A lysine on a helix sits at the heart of this site, with a glutamate about one turn before it, a leucine about one turn after, and a short strand nearby. The target is a macro domain-containing protein from jawed vertebrates (Gnathostomata), possibly just one domain of it, and the binder is a nanobody. Nothing here is measured: both the structures and the outcomes are computed predictions.

Target sequence: DISSMNEKITYVKGDLFACPKTDSLAHCISEDCRMGAGIAVLFKKKFGGVQELLNQQKKSGEVAVLKRDGRYIYYLITKKRASHKPTYENLQKSLEAMKSHCLKNGVTDLSMPRQGNPGS

Starting nanobody: EVQLVESGGRLVRTGGSLRLSCAASGDTFRIDLMGWFRQAPGKEREVVAEIKTGSGSTWHADFVKGRFTISRDNAKNTVYLQMNSLKPEDTAVYYCAAMAPISPTHLRFHWGQGTQVTVSS

Modelled complex:
Amino acid sequence: DISSMNEKITYVKGDLFACPKTDSLAHCISEDCRMGAGIAVLFKKKFGGVQELLNQQKKSGEVAVLKRDGRYIYYLITKKRASHKPTYENLQKSLEAMKSHCLKNGVTDLSMPRQGNPGS
Amino acid sequence: EVQLVESGGRLVRTGGSLRLSCAASGDTFRIDLMGWFRQAPGKEREVVAEIKTGSGSTWHADFVKGRFTISRDNAKNTVYLQMNSLKPEDTAVYYCAAMAPISPTHLRFHWGQGTQVTVSS
């Protein structure tokens, strides 16, 4: 049902990118920065910067960051390869690293997708 | 909306002690992380200590370990920074900050106006 799928895709996209343009954003990726599926494809299209992210050499449990349009885009590193499953421990560690960066850099609002949230 | 008001900053001598307070008011029940940050003139803001309001777990930056202790009084919605063995390098404006999850997809951060700590030799 293509009509239903289009509504679901638009709704998910609209929720994240309907936030104020001043909000910093976050989502999860792997250490290889492949961004080949899901919402990560939209982040790659909108913000680019794959080589910039790879150069940061972040490991699982850390966070990579791009600055775009006066705000920060956070890439929570939750697994080693795109094909692996993330762990709650690595998600929690990367969230803490992100929160610290937000506080250090004066971020006031952060928006992120629901997926991959282990009950923080 | 959340308001954070810091107090307790003043001039102290090297080796002295000082306790900073941060009173939170407004819609504070959503706050799940609070912290202290500092900024010296011409330097970038740096994190000093953080406390999770639910569990009480704390974290302290290496440069203050053993000297500074963050704590919280739930009844007063107040977070403290006990500062011992102060050094001239600790001179800065100290800011209180709080993070509140507004929804499963939105985090909001709040900042106070700061309190000046000056450590003289």
């Amino acid at each position: 049902d293509i009509s239903s799928m289009n509504e679901k895709i638009t709704y998910v996209k609209g929720d994240l990118f309907a936030c104020p343009k001043t909000d910093s954003l976050a989502h999860c990726i792997s250490e290889d920065c492949r961004m080949g599926a899901g919402i990560a494809v939209l982040f790659k299209k909108k913000f680019g910067g794959v080589q910039e992210l790879l150069n940061q050499q972040k490991k699982s449990g850390e966070v990579a960051v791009l600055k775009r349009d006066g705000r920060y885009i956070y890439y929570l590193i939750t697994k080693k390869r795109a094909s692996h499953k993330p762990t709650y421990e690595n998600l929690q560690k990367s969230l803490e690293a992100m929160k610290s960066h937000c506080l250090k850099n004066g971020v006031t609002d952060l928006s992120m997708p629901r997926q991959g949230n282990p009950g923080s | 909306e959340v308001q954070l008001v810091e107090s307790g900053g003043r001039l102290v001598r090297t080796g002295g002690s000082l306790r900073l307070s941060c009173a939170a008011s407004g819609d504070t029940f959503r706050i799940d992380l609070m912290g202290w940050f500092r900024q010296a003139p011409g330097k970038e803001r740096e994190v000093v200590a953080e406390i999770k309001t639910g569990s009480g777990s704390t974290w302290h930056a290496d440069f203050v370990k053993g000297r500074f202790t963050i704590s919280r009084d739930n009844a007063k919605n107040t977070v403290y920074l006990q500062m011992n063995s102060l050094k001239p390098e600790d001179t800065a404006v100290y800011y209180c900050a709080a993070m509140a999850p507004i929804s499963p997809t939105h985090l909001r951060f709040h900042w106070g106006q700061g309190t000046q700590v000056t450590v003289s030799s």

Numbering runs sequentially along each chain, not by an antibody scheme. In the starting model, CDR1, CDR2 and part of the framework face the target helix carrying Glu96, Lys99 and Leu103, while CDR3 pairs with the target backbone from Thr108 to Met112.

### Round 1: K52N

The binder's Lys52, in CDR2, forms a salt bridge with target Glu96. With asparagine there, the design is expected to be a weaker binder, so the swap is dropped. No reliable pose emerges, but a shorter, neutral side chain may offer too little in place of the bridge in this background.

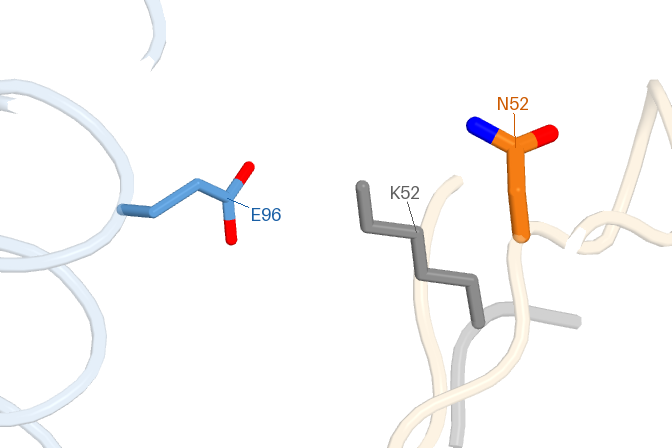
K52N beside target Glu96, with the old side chain in gray, the new one in orange and the target in blue. Throughout, dashed lines are the polar contacts of just the one model drawn; only those that persist from model to model count as bonds in the text.

### Round 2: L107A

Leu107 in CDR3 lies against target Leu110 and Met112 and shares a backbone hydrogen bond with the former. Trimming it to alanine gives what is expected to be a weaker binder, and leucine stays. The variant's placement is uncertain. Alanine can make the same backbone bond, so lost hydrophobic bulk is the likelier cause.

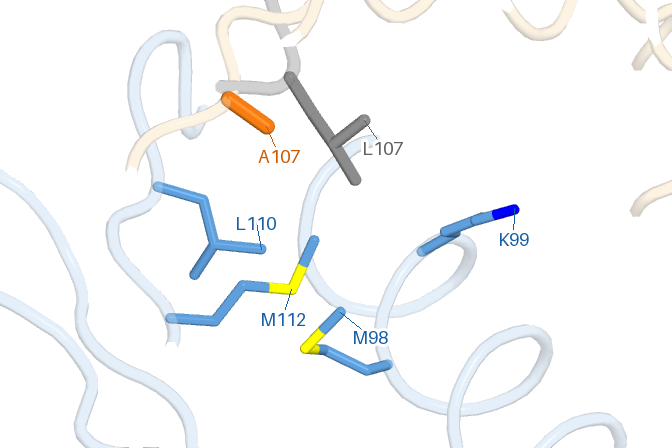
L107A among target Met98, Lys99, Leu110 and Met112.

### Round 3: L107V

Valine now replaces the same leucine next to target Leu110 and Met112. This too is expected to be a weaker binder than the start and is discarded. The model settles on no clear arrangement, though the two swaps together suggest that leucine's reach matters as well as its hydrophobicity.

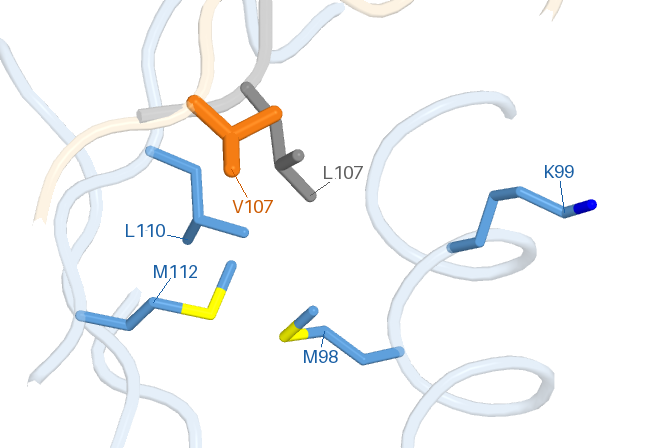
L107V with target Met98, Lys99, Leu110 and Met112.

### Round 4: M99S

The binder's Met99, in CDR3, rests against the target's Lys99. The serine version is expected to be a stronger binder and becomes the best design so far.

Serine only grazes that lysine, but binder Asp32 now forms a salt bridge with it and binder Leu107 leans against it. Binder Glu50 gains a hydrogen bond to target Ser100 and no longer sits close to the like-charged target Glu96. Removing the bulky methionine probably lets the surrounding residues settle better.

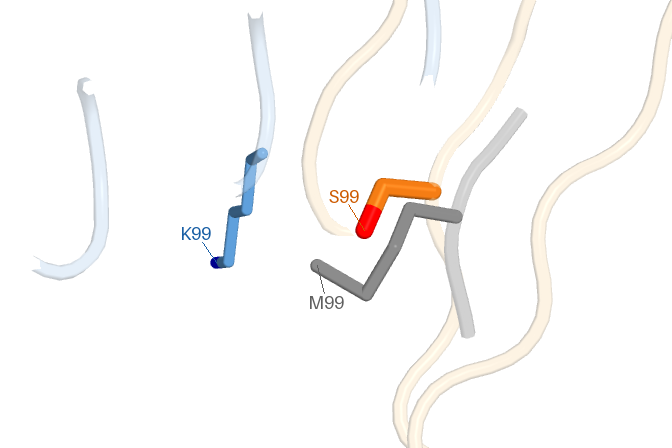
M99S next to target Lys99.

### Round 5: R108N

Arg108 in CDR3 pairs its charge with Asp109 on the target strand. A much weaker binder is expected from the swap to asparagine, so arginine is retained. There is no trustworthy pose to inspect, but losing the salt bridge plausibly loosens the loop's hold on the strand.

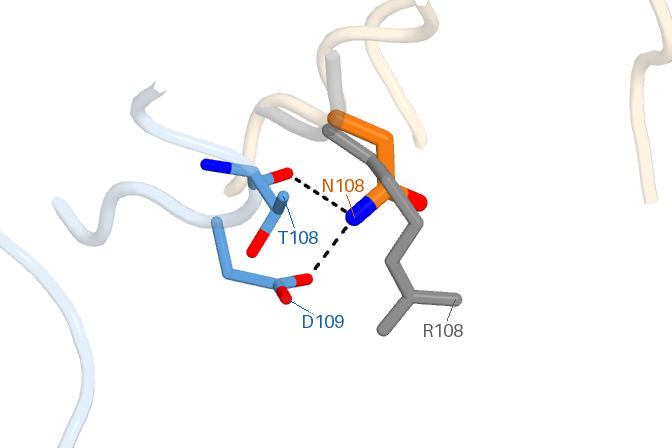
R108N near target Thr108 and Asp109.

### Round 6: A100S

Ala100 in CDR3 has no consistent contact with the target. Predicted binding is essentially unchanged with serine, and the best design so far keeps alanine. Serine finds no lasting partner either, which probably explains the indifference.

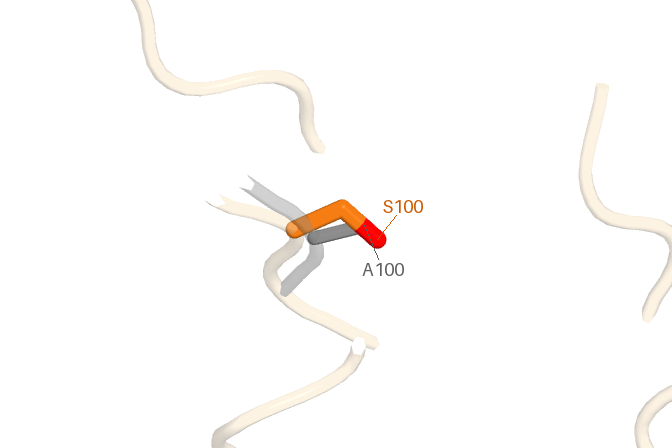
A100S, with no target residue near enough to draw.

### Round 7: K52Y

Tyrosine replaces the CDR2 lysine that bridges to target Glu96. The result is expected to be about as strong a binder as before, and the swap is not adopted. Tyrosine lies against Glu96, suggesting that packing can make up for the lost charge pair.

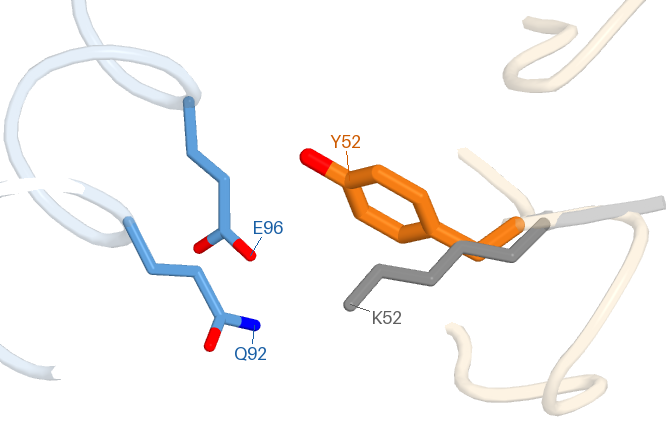
K52Y beside target Gln92 and Glu96.

### Round 8: L33Y and K52N

Two binder residues change together: Leu33 in CDR1, which touches target Lys99, and Lys52, the partner of target Glu96. The double variant is expected to be a much stronger binder, and both swaps join M99S in the best design so far.

Tyr33 spreads across target Glu96, Lys99 and Leu103, while Asn52 hydrogen-bonds to Glu96. Binder Val47, Glu50 and Ser99 also gain packing against target Lys104, Ser100 and Lys99, respectively. The broad ring may seat the helix where a short asparagine can reach it, which would fit K52N faring poorly in the starting design. This round alone cannot divide the credit.

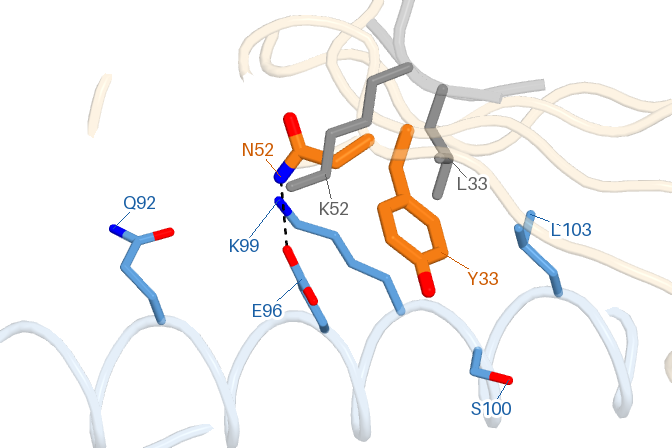
L33Y and K52N with target Gln92, Glu96, Lys99, Ser100 and Leu103.

### Round 9: F109Y

Phe109 in CDR3 nestles among target Lys99, Cys102, Leu103, Val107 and Thr108, and its backbone hydrogen-bonds to that of Thr108. Adding a hydroxyl is expected to make a much weaker binder, and the swap is rejected. The model cannot place the variant with confidence. The largely nonpolar pocket may have neither room nor a partner for the hydroxyl.

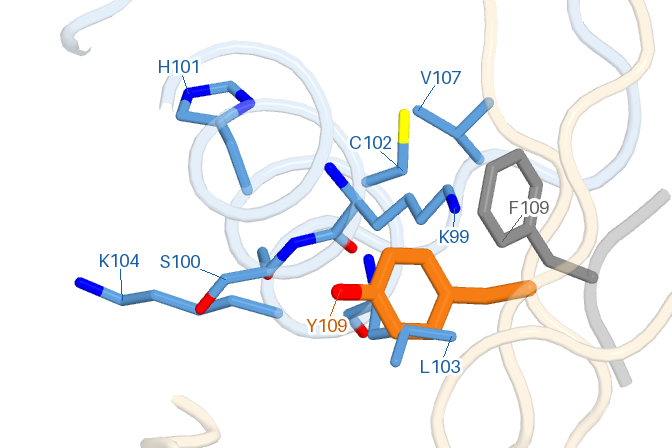
F109Y laid onto the earlier design's pose, with target residues including Lys99, Cys102, Leu103 and Val107.

### Round 10: F109M

Methionine takes the place of the same phenylalanine, between the target helix and the loop after it. Again the expectation is a much weaker binder, so phenylalanine remains. No dependable pose results, but a thin, flexible chain probably fills the space less well than a flat ring.

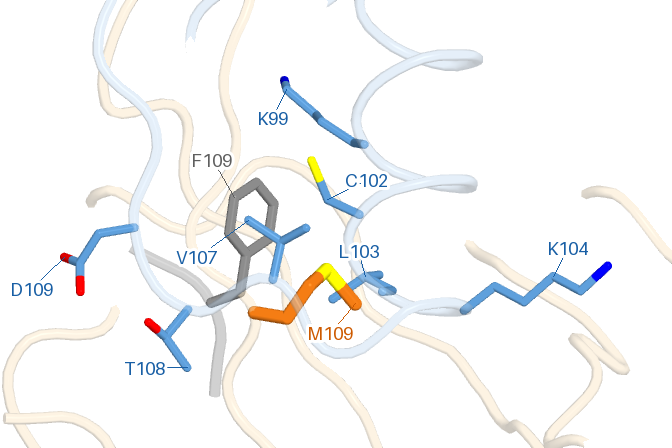
F109M laid onto the earlier design's pose, near target Lys99, Cys102, Leu103, Val107 and Thr108.

### Round 11: D32M

Asp32 in CDR1 holds the salt bridge to target Lys99 that first appears in round 4. With methionine, the nanobody is expected to be a far weaker binder, and aspartate is kept. Its position on the target becomes uncertain, likely because the central lysine loses its counter-charge.

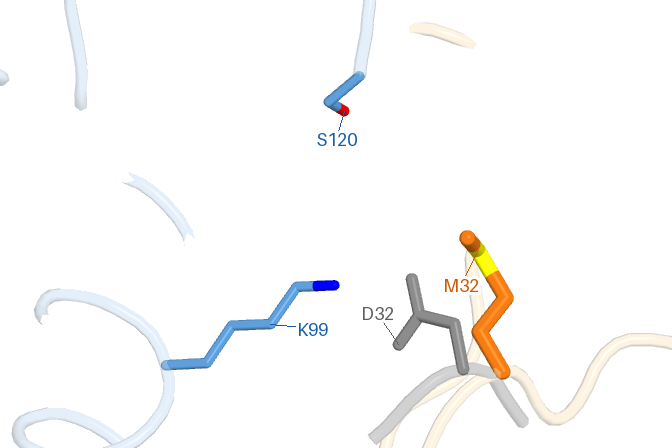
D32M with target Lys99 and Ser120.

### Round 12: F109R

This swap puts arginine where binder Phe109 contacts target Cys102, Leu103 and their neighbors. It is set aside, as a much weaker binder is expected. The model offers no convincing pose, but burying a positive charge in a greasy pocket beside target Lys99 would presumably be costly.

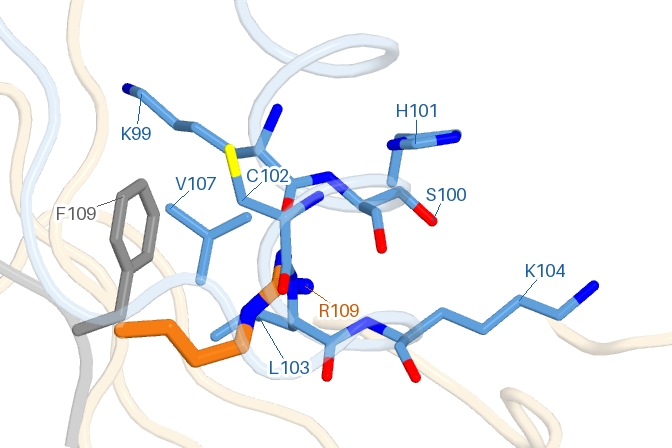
F109R laid onto the earlier design's pose, among target residues including Lys99, Cys102, Leu103 and Val107.

### Round 13: M34V

Met34 in CDR1 makes no persistent target contact. The valine variant is expected to be a stronger binder and takes over as the best design so far. Valine just brushes target Leu103, and binder Leu107 loses its contact with target Met112. These contacts do not explain the gain, though an indirect effect on the neighboring binder Tyr33 is possible.

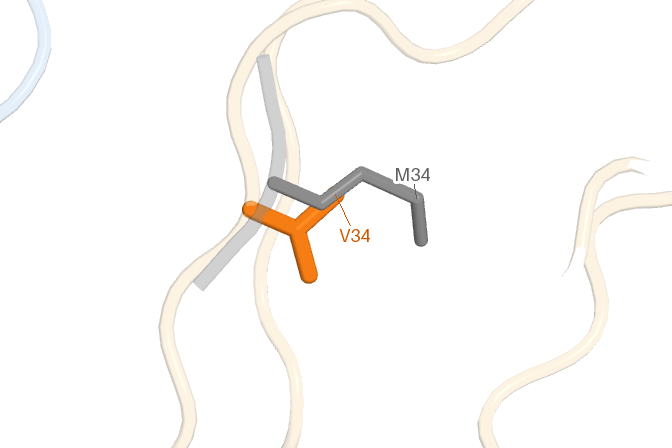
M34V, with no target residue within drawing range.

### Round 14: N52L

Binder Asn52 both touches and hydrogen-bonds to target Glu96. Leucine, similar in size but nonpolar, is expected to give a much weaker binder and is not carried forward.

It contacts target Gln92 instead, and binder Glu50 again sits close to Glu96. Binder Phe37 loses target Lys104, while binder Leu107 trades target Lys99 for Met112. Without the hydrogen bond, the nanobody seems to shift into a less favorable position on the helix.

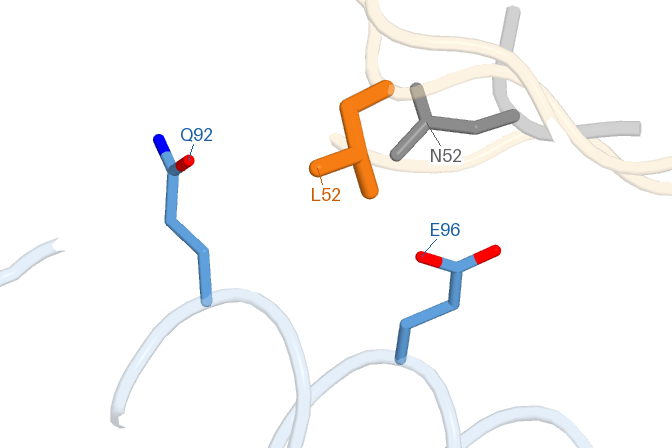
N52L beside target Gln92 and Glu96.

### Round 15: Y33L

Binder Tyr33, now covering target Glu96, Lys99, Ser100 and Leu103, reverts to leucine. The reverted design is expected to be a far weaker binder, so tyrosine stays. Leucine reaches only Lys99 and Leu103, and binder Leu107 regains target Met112. This single swap shows that Tyr33 matters greatly in the current background, probably because it spans more of the helix.

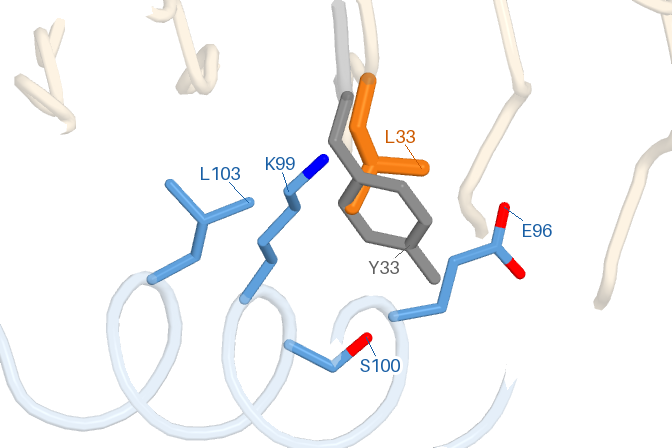
Y33L against target Glu96, Lys99, Ser100 and Leu103.

### Round 16: N52R and P104L

Arginine replaces binder Asn52, the hydrogen-bond partner of target Glu96, and leucine replaces CDR3's Pro104, which by now has no stable target contact. Together they are expected to make a much weaker binder, and neither is kept.

Arg52 forms a salt bridge with Glu96, while Leu104 skims target Met112 and binder Leu107 regains contact with that methionine. The contacts don't account for the drop. Arginine may be too bulky beside Tyr33, or proline may help shape CDR3, but the two effects cannot be separated.

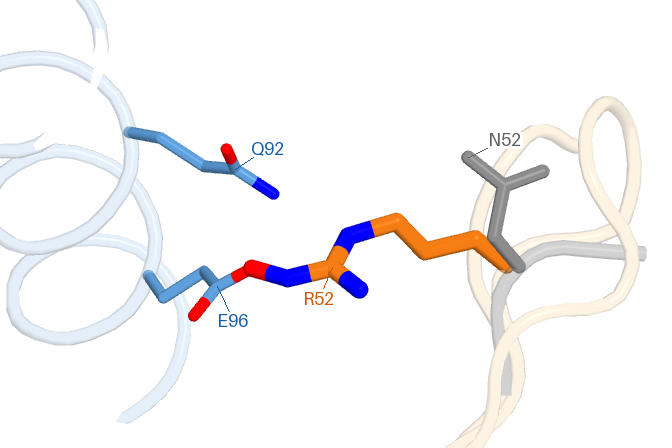
N52R near target Gln92 and Glu96, with the old binder laid onto the new pose.

### What the predictions favor

The overall best design comes from round 13. It carries L33Y, M34V, K52N and M99S, has a confidently modelled interface, and is expected to be a much stronger binder than the start.

Final nanobody: EVQLVESGGRLVRTGGSLRLSCAASGDTFRIDYVGWFRQAPGKEREVVAEINTGSGSTWHADFVKGRFTISRDNAKNTVYLQMNSLKPEDTAVYYCAASAPISPTHLRFHWGQGTQVTVSS

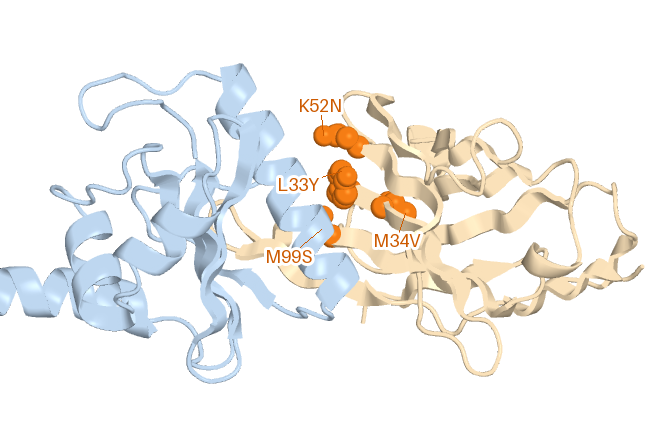
The final complex, with the target in pale blue, the binder in pale orange and the side chains changed from the start as orange spheres.

Along the target strand, the predictions favor a CDR3 that pairs backbone to backbone through binder Thr105, Leu107 and Phe109. Binder position 107 does best with leucine's full length, 108 with a positive charge facing target Asp109, and 109 with a plain aromatic ring for the pocket beside the helix.

On the helix, they favor an acidic binder residue at 32 for target Lys99 and a broad tyrosine at 33. With that tyrosine present, a compact hydrogen-bond donor at binder position 52 suits target Glu96. Serine at binder position 99 and valine at 34 are preferred to methionine, apparently for indirect reasons.

The changes they disfavor in the binder are shortening Leu107, replacing Phe109 with a polar, charged or flexible residue, removing the charge of Asp32 or Arg108, and putting leucine at 33 or 52. Position 52 is best judged together with its neighbors, since the asparagine that lowers predicted binding in the starting design is also part of the best one.